# Side-chain changes in a minibinder against Arabidopsis Delta(24)-sterol reductase

The target is the FAD-binding PCMH-type domain of Delta(24)-sterol reductase from Arabidopsis thaliana.

Target sequence: MWSESKSFEKRQKEHDENVKKVIKRLKGRDASKDGLVCTARKPWIAVGMRNVDYKRARHFEVDLGEFRNILEINKEKMTARVEPLVNMGQISRATVPMNLSLAVVAELDDLTVGGLINGYGIEGSSHIYGLFADTVEAYEIVLAGGELVRATRDNEYSDLYYAIPWSQGTLGLLVAAEIRLIKV

Starting binder sequence: MEEFIIEFPIIDENGNDVVVVITVRVYDTSERGRRLIAILRAFRRFAEQGQLLDPANAAPRLLRLLRYFARRSPLIFFSWRVPPRRRHN

In silico complex, binder last:
Amino acid sequence: MWSESKSFEKRQKEHDENVKKVIKRLKGRDASKDGLVCTARKPWIAVGMRNVDYKRARHFEVDLGEFRNILEINKEKMTARVEPLVNMGQISRATVPMNLSLAVVAELDDLTVGGLINGYGIEGSSHIYGLFADTVEAYEIVLAGGELVRATRDNEYSDLYYAIPWSQGTLGLLVAAEIRLIKV
Amino acid sequence: MEEFIIEFPIIDENGNDVVVVITVRVYDTSERGRRLIAILRAFRRFAEQGQLLDPANAAPRLLRLLRYFARRSPLIFFSWRVPPRRRHN
């Protein structure tokens, strides 16, 4: 009894509604009054921004806790489209029965897509972050102004595509990623 | 060579508005250098447009990235400063 019992169509509808909530929250933000944007504070969630080195007086929290669905497994494109809180175990359980796997697999089942993309921190970075980021075909990002964009290596958001793994959520909030699959 | 000057408005520990200025010079023409340039163009564009989601965290994040790249390439240089605050006159 896990989220994969829902149809991909239903998951996409839930995704769209959750993205609308995020956009509405950001558009209601006043940076001078509401403080700095951050994501959910659960220590095992490595999604979007993290509070950095020291205590801050104010944070503007954006809860990404509902972004836990595999939205699509596309055998023609050989990609999985996943939300940032999807973890390695979820992906394996969905793809292995189809004889598919991620091209780069982290050893920890609980490690999320958002965590791999944004990393634990540049100072603690392992080789795996670079290898995993190379397998991402697209990021879907909500920008500070509330615009939802898709960034790829070769579209108008290619600068954002290359910057997202290094930005730790400071350039936008990750709401989905398309990640390369291979046959196994 | 490409040069970037990127300004990050932040609130300091005493509640004052300050601007962190990061300057980067990229002489590295390899894939590493080209990738860094793309990243810097994104940060510059977002900073100039006032679109940084978290500018106080963006500056230290960019500095950590720059340390990572400069440690691996002698053709990447960066510095940062906090200019004196302009008083109202």
């Amino acid at each position: 009894m896990w989220s994969e019992s829902k149809s991909f169509e239903k998951r996409q509808k839930e995704h769209d509604e959750n993205v609308k909530k995020v956009i509405k929250r950001l558009k209601g933000r006043d940076a001078s009054k509401d403080g700095l944007v951050c994501t959910a504070r659960k220590p095992w969630i490595a999604v979007g921004m993290r509070n950095v080195d020291y205590k801050r007086a104010r944070h503007f929290e954006v809860d990404l806790g509902e972004f836990r669905n595999i939205l699509e497994i596309n055998k023609e494109k050989m990609t999985a489209r996943v939300e940032p809180l999807v973890n390695m175990g979820q992906i394996s359980r969905a793809t292995v029965p189809m004889n598919l796997s991620l091209a780069v697999v982290a050893e920890l089942d609980d490690l999320t897509v958002g965590g791999l993309i944004n990393g634990y921190g540049i100072e603690g970075s392992s080789h795996i972050y670079g290898l995993f980021a190379d397998t991402v075909e697209a990021y879907e990002i909500v920008l500070a102004g509330g615009e939802l964009v898709r960034a790829t290596r070769d579209n108008e958001y290619s600068d954002l595509y290359y910057a997202i793994p290094w930005s730790q959520g400071t350039l936008g909030l990750l709401v989905a990623a398309e990640i390369r699959l291979i046959k196994v | 060579m490409e040069e970037f000057i990127i300004e990050f408005p932040i609130i300091d520990e005493n509640g004052n508005d300050v601007v962190v200025v990061i300057t980067v010079r990229v002489y590295d023409t390899s894939e590493r250098g080209r990738r860094l340039i793309a990243i810097l163009r994104a940060f510059r564009r977002f900073a100039e447009q006032g679109q940084l989601l978290d500018p106080a965290n963006a500056a230290p994040r960019l500095l950590r990235l720059l340390r990572y790249f400069a440690r691996r390439s002698p053709l990447i240089f960066f510095s940062w400063r906090v200019p004196p605050r302009r008083r109202h006159n």

All structures and binding outcomes here are computed predictions, and none has been measured at the bench.

## 1. F46→K

The first change puts lysine in place of F46, which sits on the binder's first helix and rests against the target's L143, L160 and L171. After F46→K, the binder is predicted to bind far more loosely, and the starting design remains the incumbent, the best so far. The variant has no reliable pose to inspect, but burying a charge among leucines is probably costly.

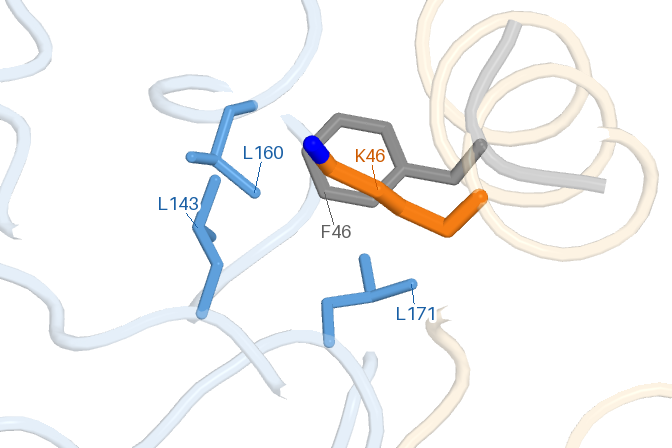
F46→K beside target L143, L160 and L171, with the old side chain in gray, the new one in orange and target residues in blue. The close-ups each come from a single predicted structure, whose polar contacts are dashed; a bond that most other predictions lack is treated as absent in the text.

## 2. L53→A

L53, in the loop between the binder's helices, nestles among target V37, A144, T170, G172 and L173, and its backbone hydrogen-bonds to that of T170. Against the target, the L53→A form is expected to perform worse than the incumbent. Its placement is uncertain, though a methyl group presumably leaves much of the leucine's pocket empty.

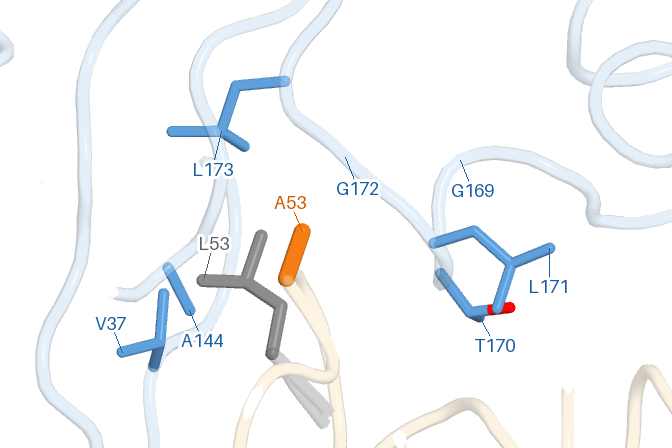
L53→A with target V37, A144 and the stretch from G169 to L173.

## 3. L53→Y

The same leucine, lodged by target V37, A144 and L173, now becomes tyrosine. After L53→Y, the modelled binder holds on to the target more loosely than the incumbent does. No dependable pose emerges. With both a smaller and a larger residue falling short, I suspect the pocket selects for shape, and a rigid ring with a polar tip fits poorly.

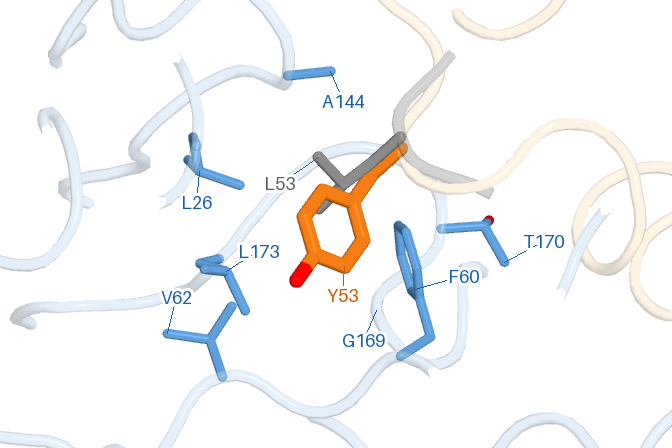
L53→Y among target L26, F60, V62, A144, T170 and L173.

## 4. A42→S

A42, on the binder's first helix, lies against target D159, and serine adds a hydroxyl to it. With A42→S, predicted binding is weaker than the incumbent's. The new contacts cannot be read with confidence. Serine favors a helix less than alanine does, and its hydroxyl may lose water here without finding a partner.

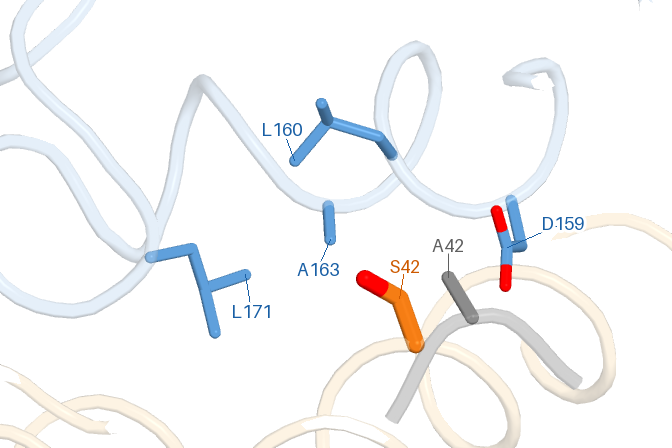
A42→S near target D159, L160, A163 and L171.

## 5. A58→Y

On the binder's second helix, A58 sets its methyl group against target T170. The A58→Y form performs far worse than the incumbent in the prediction. It has no trustworthy pose, but the simplest reading is steric: the helix passes too close to the target's loop to admit a ring.

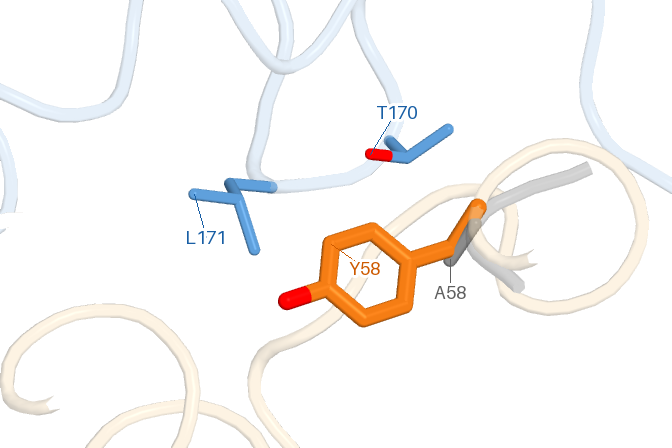
A58→Y, laid onto the earlier design's pose, with target T170 and L171.

## 6. R61→W

R61, further along the second helix, leans on target Q168 and hydrogen-bonds to it. After R61→W, the binder is expected to hold on about as tightly as the incumbent does, so arginine stays.

The tryptophan spreads over target I122, W166, S167 and Q168 and hydrogen-bonds to the W166 backbone. The binder also moves, its R35 exchanging target Y162 for W166 and its D54 leaving target T170. The local gains may be offset by this rearrangement.

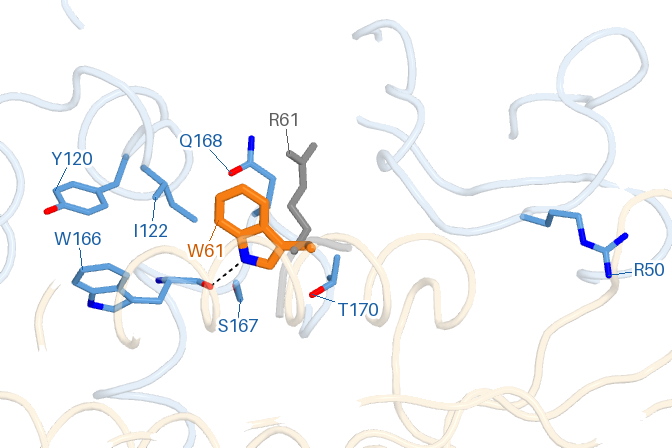
R61→W with target I122, W166, S167, Q168 and their neighbors.

## 7. F46→H

Histidine now replaces the binder's F46, the ring that meets target L143, L160 and L171. After F46→H, the binder is predicted to bind much as before, and the incumbent stands.

Of those leucines, H46 keeps only L171, adding a hydrogen bond to its backbone. In the shifted pose, binder A38 and R41 reach target D159. Unlike lysine, histidine is flat and mostly neutral, which may let it trade some packing for a polar contact.

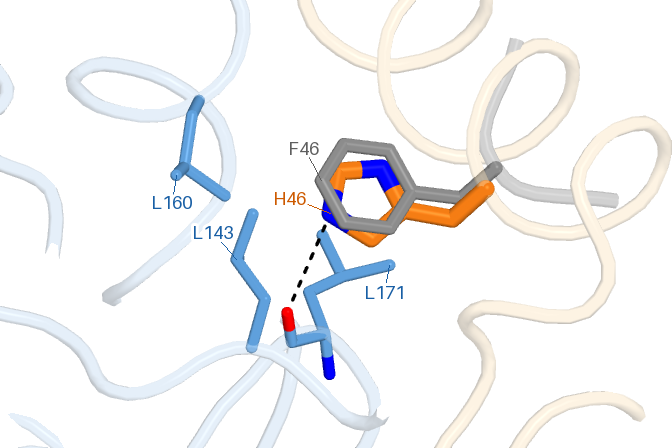
F46→H against target L143, L160 and L171.

## 8. L53→G

This change removes the whole side chain that binder L53 tucks among target V37, A144, T170, G172 and L173. The L53→G form is computed to perform far worse than the incumbent. With no firm pose, I can only infer that glycine empties the pocket and also loosens the loop that hydrogen-bonds to T170, making it costlier than alanine.

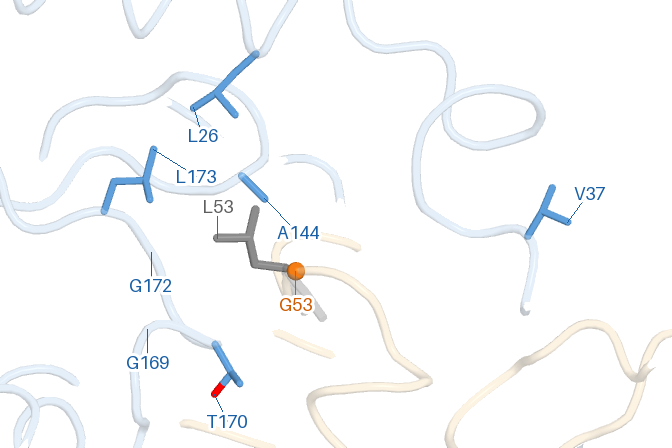
L53→G with target V37, A144, T170, G172 and L173.

## 9. L52→R

The adjacent binder residue, L52, only grazes target T170 and L171. After L52→R, the predicted hold on the target is looser than the incumbent's. The pose is unresolved, and such light contacts do not explain the loss. Perhaps leucine helps shape the binder's own loop.

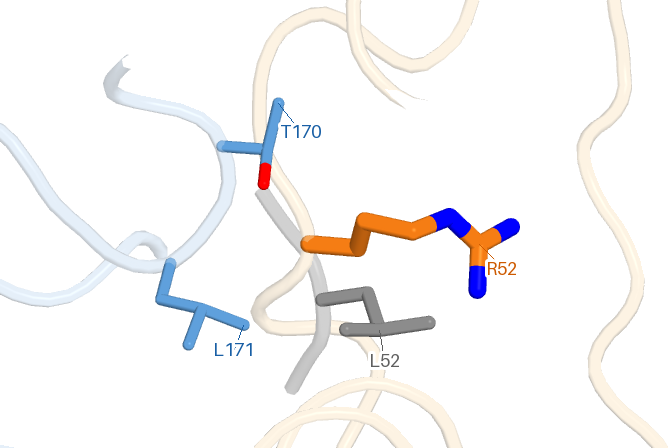
L52→R beside target T170 and L171.

## 10. N57→L

N57, early in the binder's second helix, makes only glancing contact with target V52 and T170. After N57→L, the binder is predicted to bind more tightly, and this variant becomes the incumbent.

The leucine settles against target L36, P43 and Y54 as the pose adjusts. The backbone of binder L53 gains a hydrogen bond to target R29. Binder D54 leaves target T170, forming a salt bridge with R29 and a hydrogen bond to the V37 backbone. A nonpolar side chain probably suits this surface better than an amide, though the new loop contacts may contribute too.

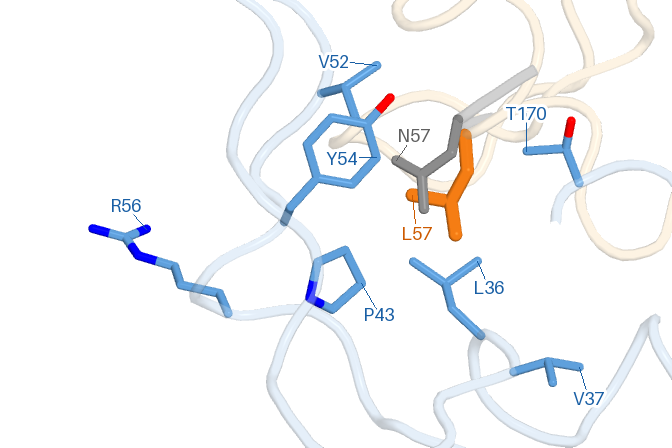
N57→L among target L36, P43, V52, Y54 and T170.

## 11. A42→G

With L57 in place, glycine replaces binder A42, taking away the methyl that meets target D159. Against the target, the A42→G form is expected to fare far worse than the incumbent.

G42 just brushes target D159 and A163. Binder F43 loses target L171, while binder R45 gains a hydrogen bond to the backbone of target E156. Together with the serine result, this suggests that alanine supplies both a snug fit and a stable helix.

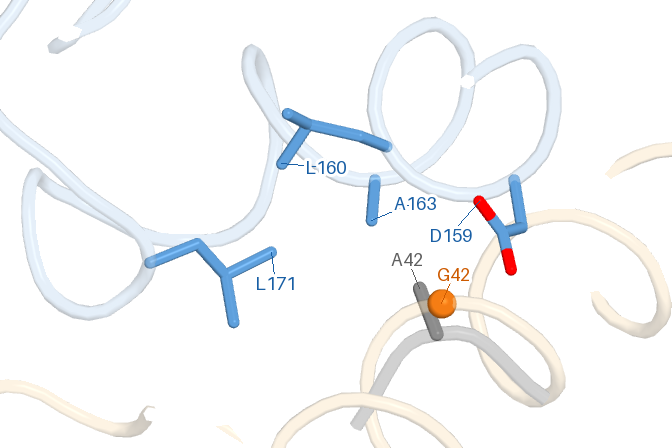
A42→G near target D159, L160, A163 and L171.

## 12. P60→R

In the incumbent, P60 of the second helix rests on target A46, M49 and Y54. After P60→R, the modelled binder holds on far more tightly, and the change is carried forward alongside L57.

The arginine itself makes no lasting contact with the target. Instead the binder reseats, its L57 reaching target Q168 and T170 and its F43 exchanging target L171 for A163, while its L53 and D54 let go of target R29. These contacts do not readily explain so large a gain. Proline lacks the amide hydrogen that a helix uses, so removing it may matter more than adding arginine.

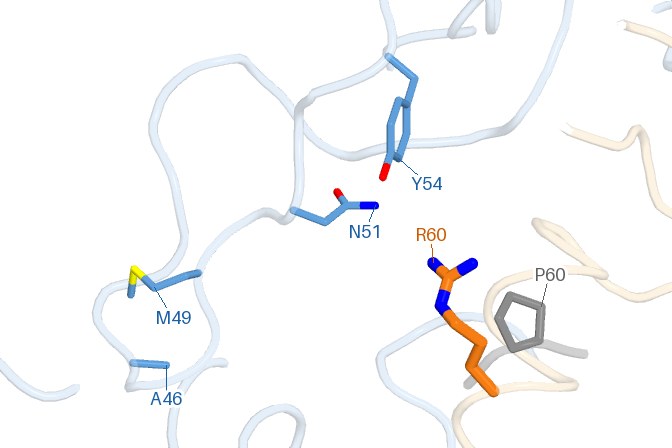
P60→R with target A46, M49, N51 and Y54.

## 13. D54→K

Binder D54, in the loop, now lies against target L36, and lysine reverses its charge. After D54→K, the binder is predicted to bind more loosely than the incumbent, so aspartate stays.

K54 only skims target V37 and T170, and binder F43 regains target L171 as the pose moves. Lost contact with L36 may be responsible, or a positive charge may sit badly near target R29, although the incumbent has no salt bridge there to break.

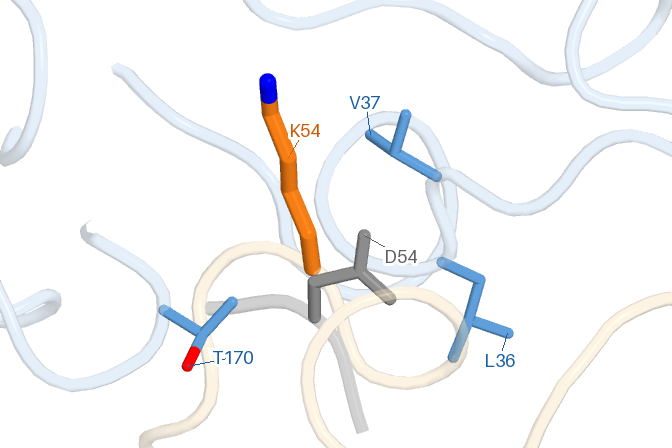
D54→K beside target L36, V37 and T170.

## 14. L65→A

L65, on the binder's second helix, presses against target W166. The L65→A form is computed to perform better than the incumbent and takes its place.

Alanine still touches W166, and binder R61 now lies against target W166 and S167 as well. The leucine may have been crowding the tryptophan, with the shorter side chain letting R61, a helical turn away, settle in.

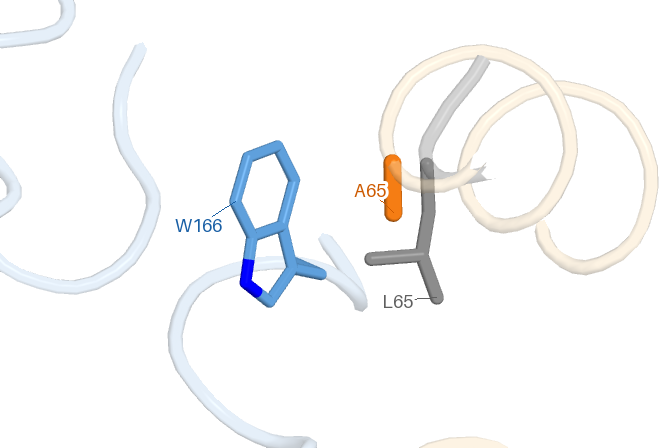
L65→A against target W166.

## 15. R61→Q

Binder R61 now runs along target I122, W166, S167 and Q168, hydrogen-bonding to Q168 and the W166 backbone. After R61→Q, the binder is expected to hold on about as tightly as the incumbent, which is retained.

Glutamine keeps only the packing and hydrogen bond with Q168. Arginine, tryptophan and glutamine all touch that residue, so it may be the useful contact, with the wider ones adding little. That also weakens the case for R61 as the source of the gain from L65→A.

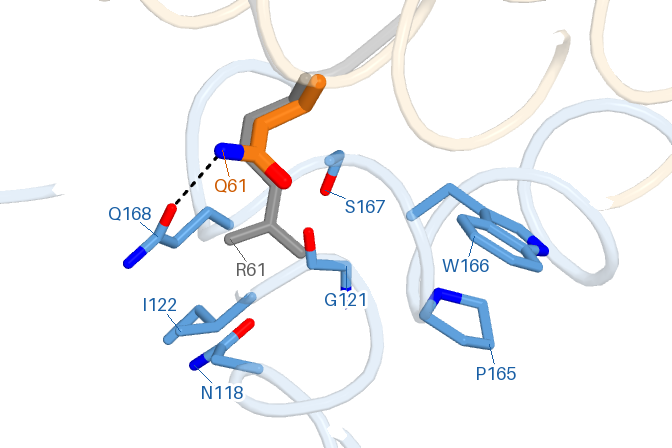
R61→Q with target I122, W166, S167, Q168 and nearby residues.

## 16. N14→H

N14 lies in a binder loop and has no persistent contact with the target. After N14→H, predicted binding is about the same, and the incumbent stays. Histidine finds no regular partner either, as one would expect for a position outside the interface.

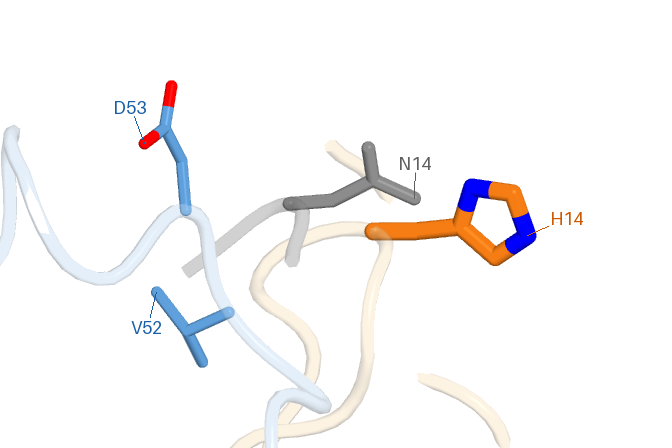
N14→H with target V52 and D53.

## The best design and what the target wants

The best design combines N57→L, P60→R and L65→A. It is predicted to bind far better than the start, and its interface is modelled with confidence.

Final binder sequence: MEEFIIEFPIIDENGNDVVVVITVRVYDTSERGRRLIAILRAFRRFAEQGQLLDPALAARRLLRALRYFARRSPLIFFSWRVPPRRRHN

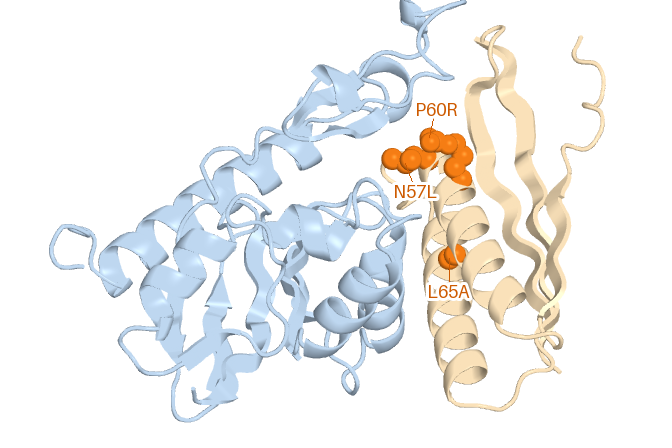
The final complex, with the target in pale blue, the binder in pale orange and the side chains that differ from the start as orange spheres.

The predictions favor a largely nonpolar face built from two helices and their connecting loop. In that loop, leucine is the best residue tried at binder position 53, filling the pocket by target V37, A144 and L173 while its backbone pairs with V37 and T170. Its neighbors L52 and D54 do better than their positively charged replacements.

On the first helix, position 46 suits a ring, phenylalanine or histidine, against the target's leucine patch, and position 42 suits alanine. Binder R35 and R45 form salt bridges with target D134 and D159, and binder I39 joins Y68 and F69 of the second helix around target W166, though no variant tests these residues.

On the second helix, the predictions favor leucine at 57, arginine over proline at 60, and alanine at 58 and 65, opposite target T170 and W166. Position 61 accepts quite different side chains that reach target Q168. The changes they argue against most strongly are lysine at 46, a bulky ring at 58 and glycine at 42 or 53.